Client: The target is small ribosomal subunit protein uS15.

Target sequence: MSIDTQSIIENNKRSAHDTGSPEVQVALLTARIELLTKHFKIHKKDHHSRRGLLQMVNRRRSLLDYLNKKDNERYKLLIEKLGLRR

Starting nanobody: QVQLQESGGGLVQAGGSLRLSCAASGSITDKTVMGWYRQAPGKQREFVAISFKKLIAYAGSVKGRFTISRDNAKNTVYLQMNSLEPEDTAVYYCNVLKGLDWYWGQGTQVTVSA

The predicted pose of the binder on its target:
């Protein structure tokens, strides 16, 4: 694999491991997603990096869905604080 | 490349307060993830606080006692630590996630005596 997508996912888990907090995990994913999204606007044919981006987007969606079901007010605050739409 | 310098650690009695500072050598904006982690002897490094955009979040063990803040004009992040307990004894690390890489400071020792 030209991009180490599994290592990126494991780093995000490790960084937020002690809290289990969806907010921290979503924040870290959002920072990386924004960087890679800018990368693809410039380098449209980097298909290996695109797979890593899609995996991060899917994981963030799963965390947001979980938070929304568990605690809608935390979900709304997180969306507002990070400037996420949906 | 970002270089980070922590300061403000020391010895304090339980119930006391300390303010940690971390000066960054590069340009820091609200889109830069900045945070604090700590590591006690023989334990894993653990999350303390994070600041990213308008989000501020804390580990449960420090919520209500610790406050993260930042001064982007000075490229500095702070950790105000109140009501310190012996269990807060650790090396405190400032960190930045910039691009795909984490950057870490050398750490500052905080020791809380009973």
């Amino acid at each position: 694999m030209s991009i180490d997508t599994q290592s990126i996912i494991e780093n995000n888990k490790r960084s937020a491991h002690d809290t289990g907090s969806p907010e921290v995990q979503v924040a870290l994913l959002t920072a990386r997603i924004e960087l890679l999204t800018k990368h693809f606007k410039i380098h449209k044919k980097d298909h290996h990096s695109r797979r890593g981006l899609l995996q991060m987007v899917n994981r963030r969606r799963s965390l947001l869905d979980y938070l929304n079901k568990k605690d809608n007010e935390r979900y709304k605050l997180l969306i507002e604080k990070l400037g996420l739409r949906r | 490349q970002v270089q980070l310098q922590e300061s403000g650690g020391g010895l304090v009695q339980a119930g006391g307060s300390l303010r940690l500072s971390c000066a960054a050598s590069g340009s820091i904006t609200d889109k830069t993830v900045m945070g604090w982690y700590r590591q006690a002897p023989g334990k894993q490094r653990e999350f303390v606080a994070i600041s990213f955009k308008k989000l501020i979040a804390y580990a449960g063990s420090v919520k209500g006692r610790f406050t993260i803040s930042r001064d982007n004009a000075k490229n500095t992040v702070y950790l105000q630590m109140n009501s310190l307990e012996p269990e807060d004894t650790a090396v405190y690390y400032c960190n930045v996630l910039k691009g795909l890489d984490w950057y870490w400071g050398q750490g500052t020792q905080v020791t809380v005596s009973a």

Consultant: Every structure and binding outcome here is computed, with a model rating each interface, and none is measured.

Client: The first variant is A59→Y in the binder's CDR2, where alanine has no stable contact with the target. What happens?

Consultant: Predicted affinity is essentially unchanged. Tyrosine finds no lasting partner either, so the starting design remains our baseline.

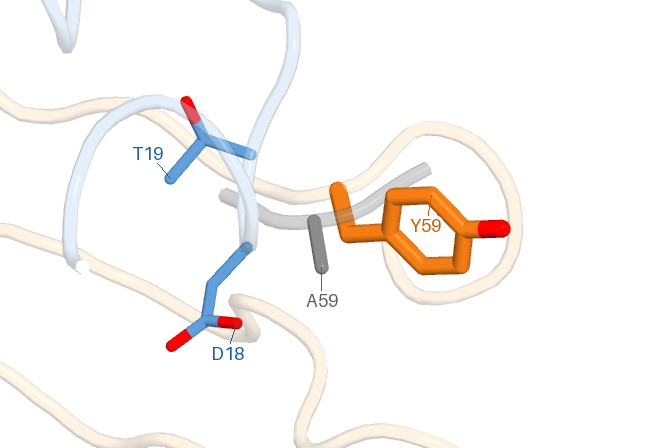
A59→Y near target D18 and T19, with the old side chain gray, the new one orange and target residues blue. Dashes in these pictures mark polar contacts in a single prediction; a bond that most other predictions lack is treated as absent in the text.

Client: What about G99→F in CDR3? The glycine only grazes target L35.

Consultant: Predicted affinity increases, and this becomes the baseline. F99 has no persistent contact, but binder L97 now reaches target L35. Replacing a flexible glycine may help by shaping the loop.

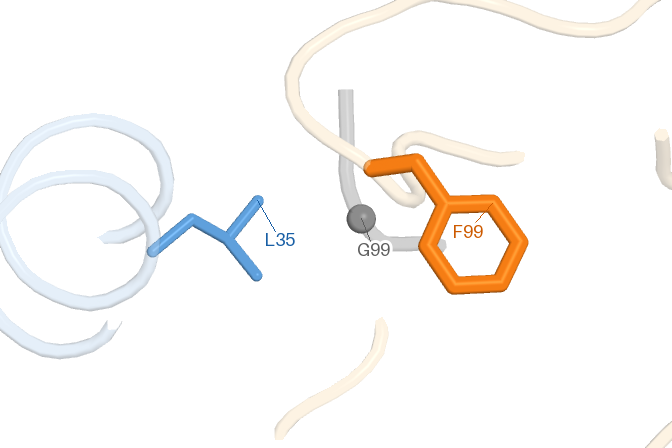
G99→F beside target L35.

Client: And L55→I/L97→A? L55 in CDR2 rests on target L78, K81 and L82, and L97 on target R32 and L35.

Consultant: Predicted binding is far weaker, with no reliable bound arrangement. Reshaping one leucine and truncating the other probably costs hydrophobic packing, though their effects can't be separated.

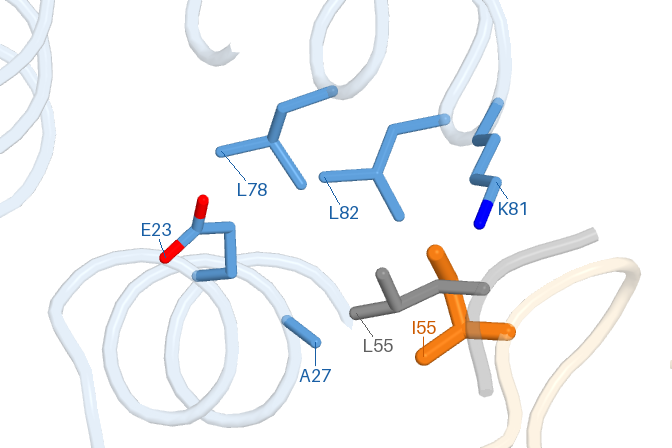
L55→I among target E23, A27, L78, K81 and L82.

Client: Take K54→R/L55→Y/L97→V/D101→G. Besides those leucines, it changes K54, whose backbone hydrogen-bonds to that of target K81, and D101, which hydrogen-bonds to target N11.

Consultant: It is far inferior by the score. R54 forms a salt bridge with target E80 but loses the backbone bond and sits near K81's like charge. Y55 adds target E23 and A27, while V97 and binder L100 both leave target L35. The losses may outweigh the gains.

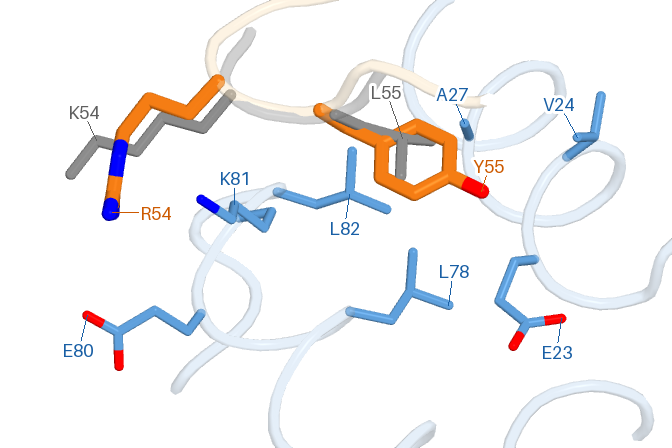
L55→Y/K54→R with target E23, A27, E80 and K81.

Client: How does L97→F/L100→S fare? Both leucines touch target L35, with L97 also on R32 and L100 on L36.

Consultant: Predicted affinity decreases sharply. F97 meets target A31 and R32, serine only brushes L35, and binder K53 loses its hydrogen bond to target L82's backbone. Poorer nonpolar cover of L35 could contribute.

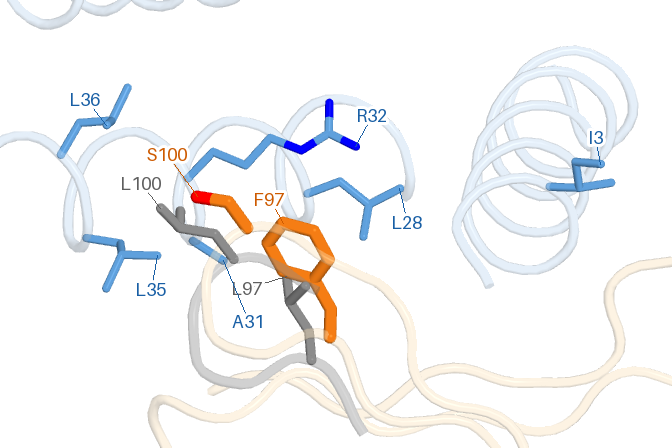
L97→F/L100→S with target A31, R32, L35 and L36.

Client: What of I50→L, where CDR2 lies against target V24 and L28?

Consultant: It is about level by the score and isn't kept. L50 holds target L28 but leaves V24, while binder L100 gains target I8 and L97 loses target L35. A similar hydrophobic residue seems tolerated.

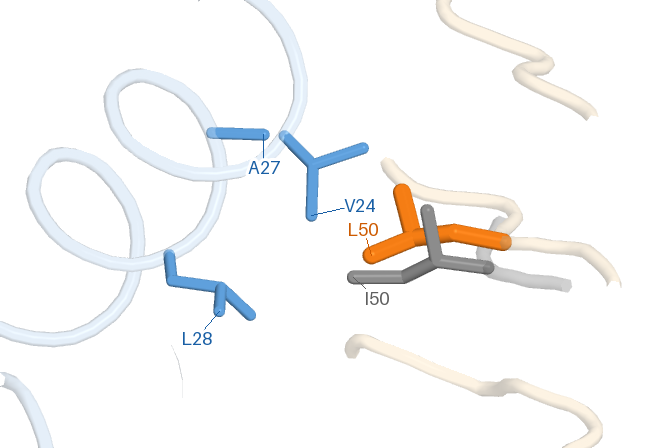
I50→L beside target V24, A27 and L28.

Client: And L97→F alone, replacing the leucine on target R32 and L35?

Consultant: That is expected to reduce affinity. The ring keeps both partners and adds target A31, so the contacts don't explain the decline.

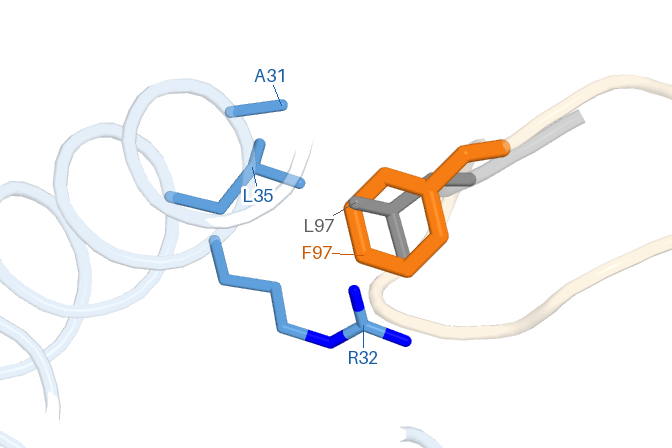
L97→F with target A31, R32 and L35.

Client: How about L97→H, against the same target pair?

Consultant: It is predicted to bind more weakly. Histidine touches target A31 and hydrogen-bonds to R32 but gives up L35. A polar bond apparently doesn't replace leucine's fit.

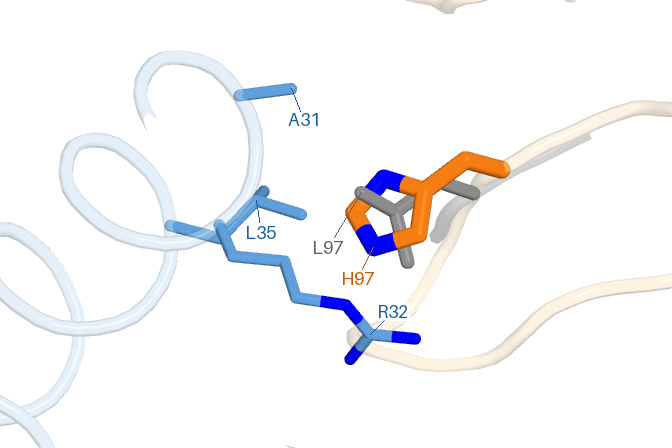
L97→H with target A31, R32 and L35.

Client: Consider I50→T/L97→K/L100→H/D101→S. I50 touches target V24 and L28, the leucines cover target R32, L35 and L36, and D101 bonds to target N11.

Consultant: Predicted affinity decreases greatly, and the binder can't be placed with confidence. Making so much of the surface polar likely undermines packing, and lysine may repel target R32.

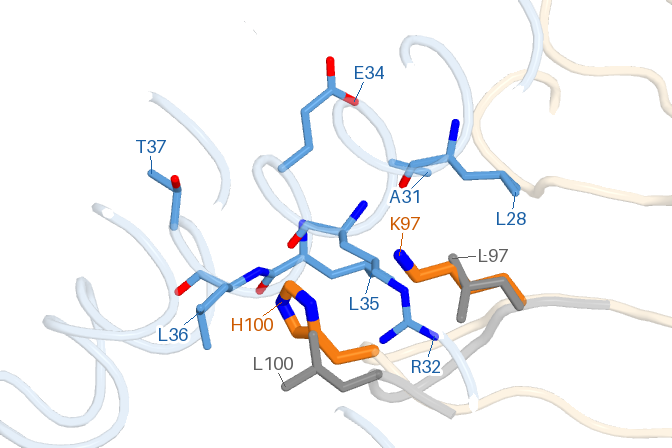
L97→K/L100→H laid onto the baseline pose, near target R32, L35 and L36.

Client: What does K54→R/L55→R do? Both original residues touch target K81, and L55 also meets L78 and L82.

Consultant: Modelled binding is much weaker, and no dependable pose emerges. Extra positive charge beside target K81 and a leucine patch is a plausible cause.

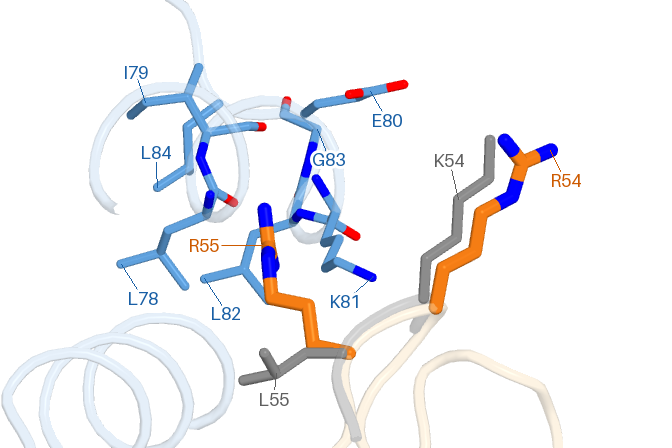
K54→R/L55→R laid onto the baseline pose, near target L78, K81 and L82.

Client: And L97→R by itself, at the contact with target R32 and L35?

Consultant: It is predicted to bind far more weakly. The placement is too uncertain to read contacts, but a long cation probably suits neither neighbor.

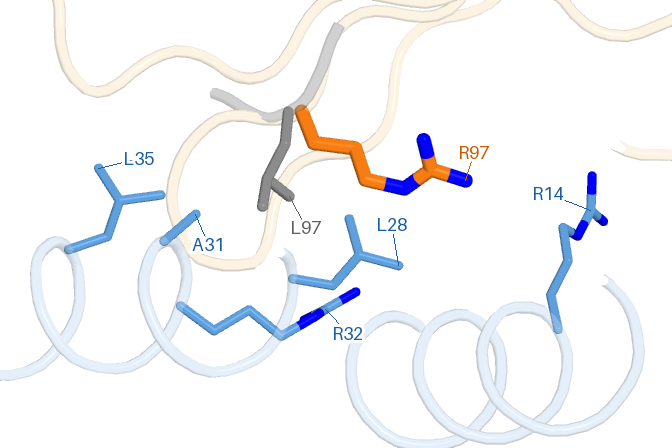
L97→R laid onto the baseline pose, near target A31, R32 and L35.

Client: Next is V33→F/F99→E. V33 in CDR1 skims target L28 and A31, and F99 has no regular partner.

Consultant: This is expected to enhance affinity and becomes the baseline. F33 settles against target A27, L28 and A31, although binder I50 leaves L28, and E99 just brushes target L35. Filling that nonpolar patch may help, but neither mutation is isolated.

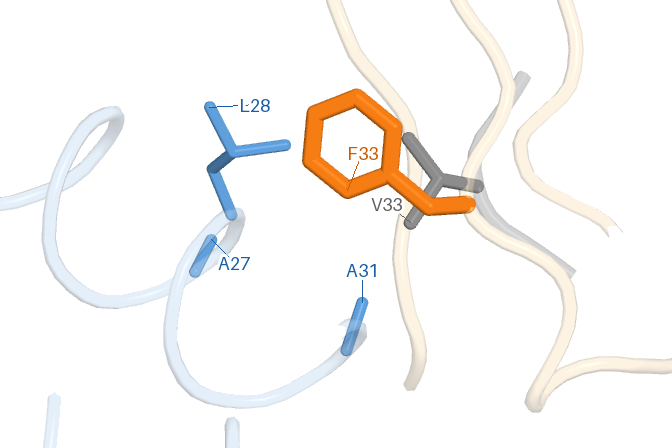
V33→F with target A27, L28 and A31.

Client: Then F33→L/M34→V/L55→F/D101→G? F33 covers that patch, L55 touches target L78, K81 and L82, and neither M34 nor D101 has a stable contact in this baseline.

Consultant: Predicted binding is stronger, and all four carry forward. L33 retains target L28 and A31, while F55 keeps leucine's partners and adds target E23, V24 and A27. V34 and G101 make no lasting contact. The pose shifts, bringing binder F47 onto target T19 and taking L100 off target L35 and L36. F55's wider reach may contribute, though the credit belongs to the set.

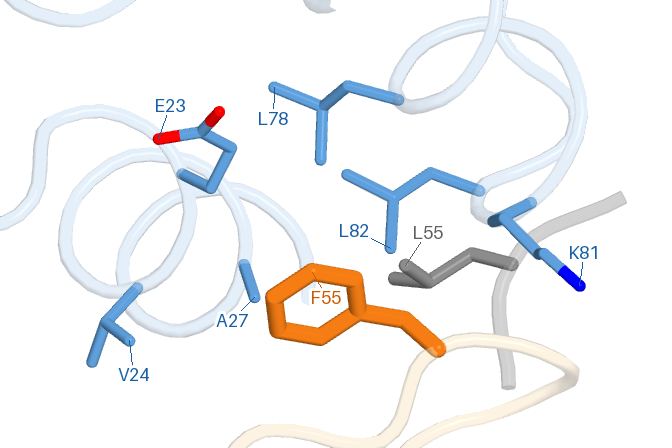
L55→F among target E23, V24, A27, L78, K81 and L82.

Client: What about L33→N/N95→D/W102→R/Y103→N? L33 sits on target L28 and A31. W102 hydrogen-bonds to target N12 and S15 and leans on L28, while N95 and Y103 lack steady partners.

Consultant: It is inferior by the score. N33 keeps only target A31, R102 merely grazes target N11, and D95 and N103 stay unengaged. Losing tryptophan's bonds and bulk probably matters, even though binder I50 and L100 regain some packing.

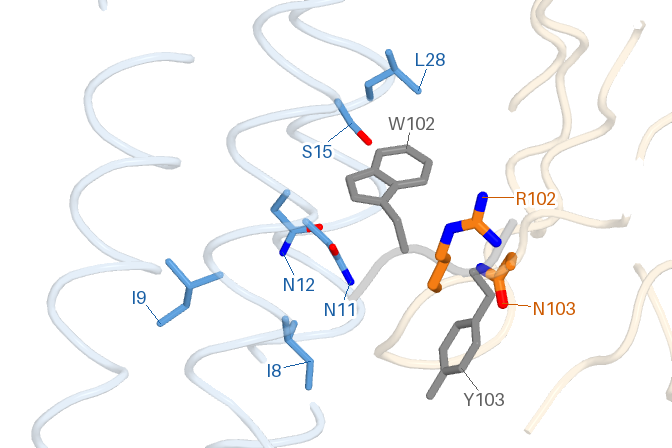
W102→R/Y103→N near target N11, N12, S15 and L28.

Client: And L33→V/E99→G? L33 has those same partners, and E99 now hydrogen-bonds to target H39.

Consultant: Predicted affinity decreases. Valine reaches only target L28, the H39 bond disappears, and binder L97 loses target A31 and L35. A smaller side chain, a looser loop or both could be responsible.

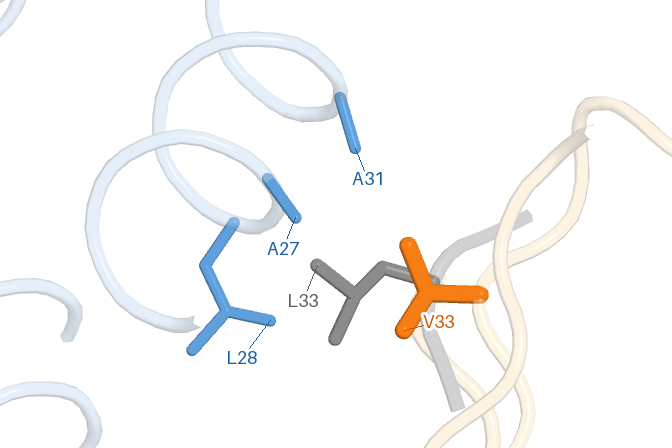
L33→V with target A27, L28 and A31.

Client: How does L33→F/Y103→I compare? Again L33 touches target L28 and A31, and Y103 has no firm contact.

Consultant: Predicted binding is much the same, so the baseline stands. F33 adds target A27, and I103 stays unengaged. Leucine and phenylalanine both seem adequate at 33.

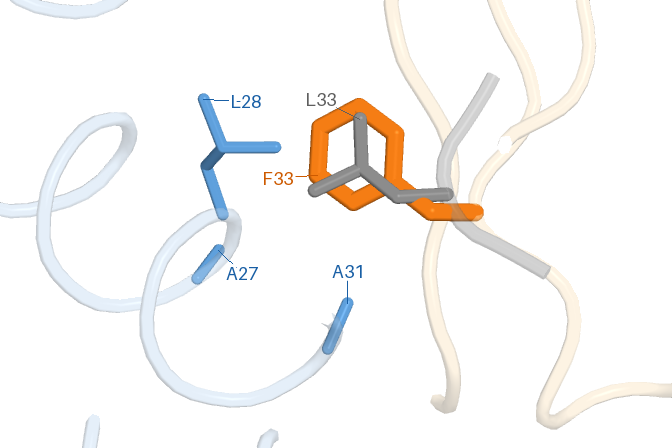
L33→F with target A27, L28 and A31.

Client: What happens with A57→W in CDR2? Alanine scarcely reaches target V24.

Consultant: Expected affinity hardly moves, and alanine stays. Tryptophan spreads over target S21, E23 and V24, so extra contact alone need not bring a gain.

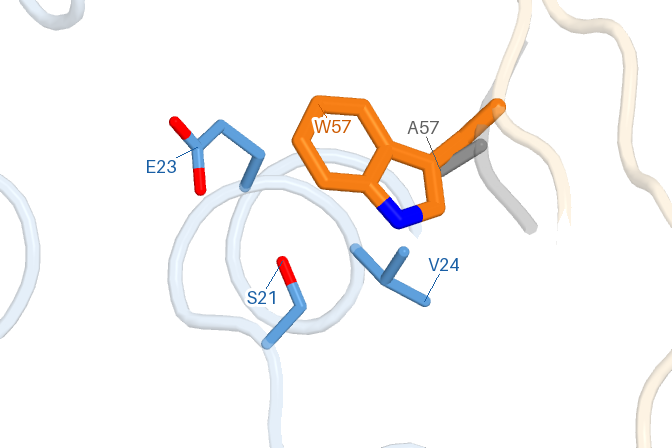
A57→W beside target S21, E23 and V24.

Client: And L97→E/G101→Y? L97 now lies against target A31, R32 and L35, while G101 has no consistent partner.

Consultant: The pair is expected to reduce affinity. The pose shifts, E97 forms a salt bridge with target R32 but leaves A31, and Y101 meets target S7. Partly burying a charge may cost more than the bridge returns, though tyrosine could also be responsible.

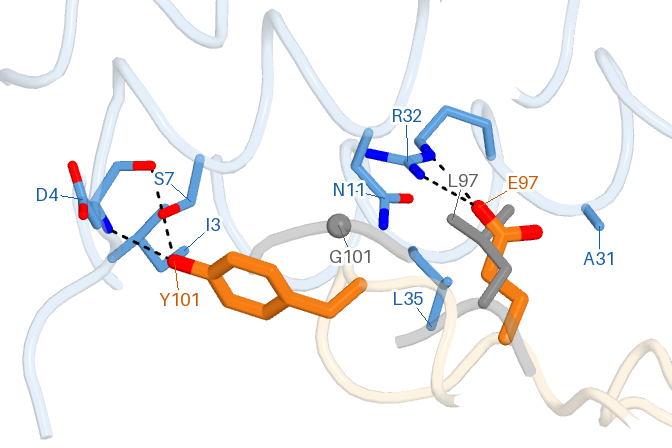
L97→E/G101→Y with target S7, A31, R32 and L35.

Client: What about K31→S/K98→M? Binder K31 has no stable contact, and K98 lightly touches target L35.

Consultant: The score shows no real difference, so neither is kept. S31 grazes target E34 and M98 grazes L35, suggesting both positions are peripheral.

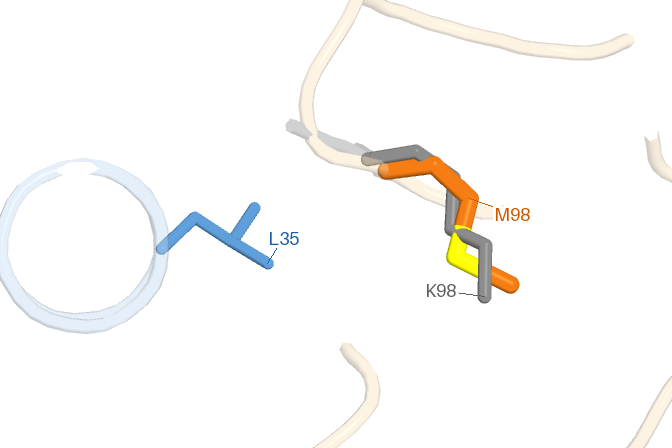
K98→M beside target L35.

Client: Which design is best overall?

Consultant: The one carrying V33→L/M34→V/L55→F/G99→E/D101→G. It is predicted to bind far more tightly than the start, with a confidently modelled interface.

Its sequence: QVQLQESGGGLVQAGGSLRLSCAASGSITDKTLVGWYRQAPGKQREFVAISFKKFIAYAGSVKGRFTISRDNAKNTVYLQMNSLEPEDTAVYYCNVLKELGWYWGQGTQVTVSA

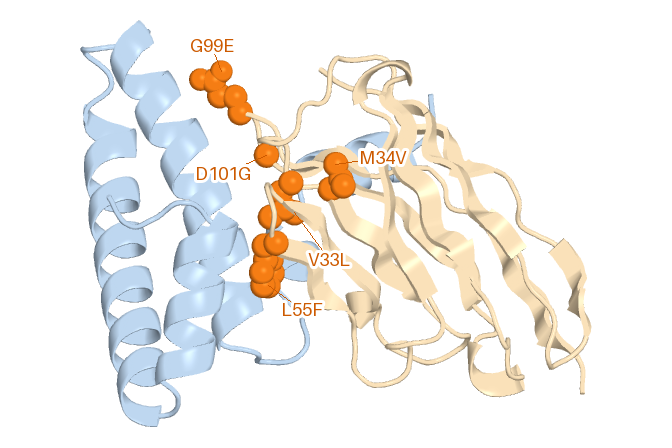
The final complex, with the target pale blue, the binder pale orange and side chains that differ from the start as orange spheres.

Client: So what does this target want from a binder?

Consultant: The predictions favor well-fitted hydrophobic side chains against its helices: leucine or phenylalanine at binder position 33 on target L28 and A31, phenylalanine at 55 spanning target V24 and L82, and leucine at 97 on target A31, R32 and L35. Only the last preference rests on single mutations.

Around these, the favored design keeps W102 on target N12, S15 and L28, F52 on target T30, A31 and L82, K53's salt bridge to target E34, and K54's backbone bond to target K81, although 52 and 53 are never varied. Position 99 seems to prefer something other than glycine, and glutamate there can bond to target H39.

The predictions argue against rings or positive charge at 97. Less certainly, because the mutations come in groups, they disfavor smaller or acidic residues there, arginine at 54 or 55, and swapping L33 or W102 for polar residues. A new salt bridge or a broader contact is no guarantee of stronger predicted binding.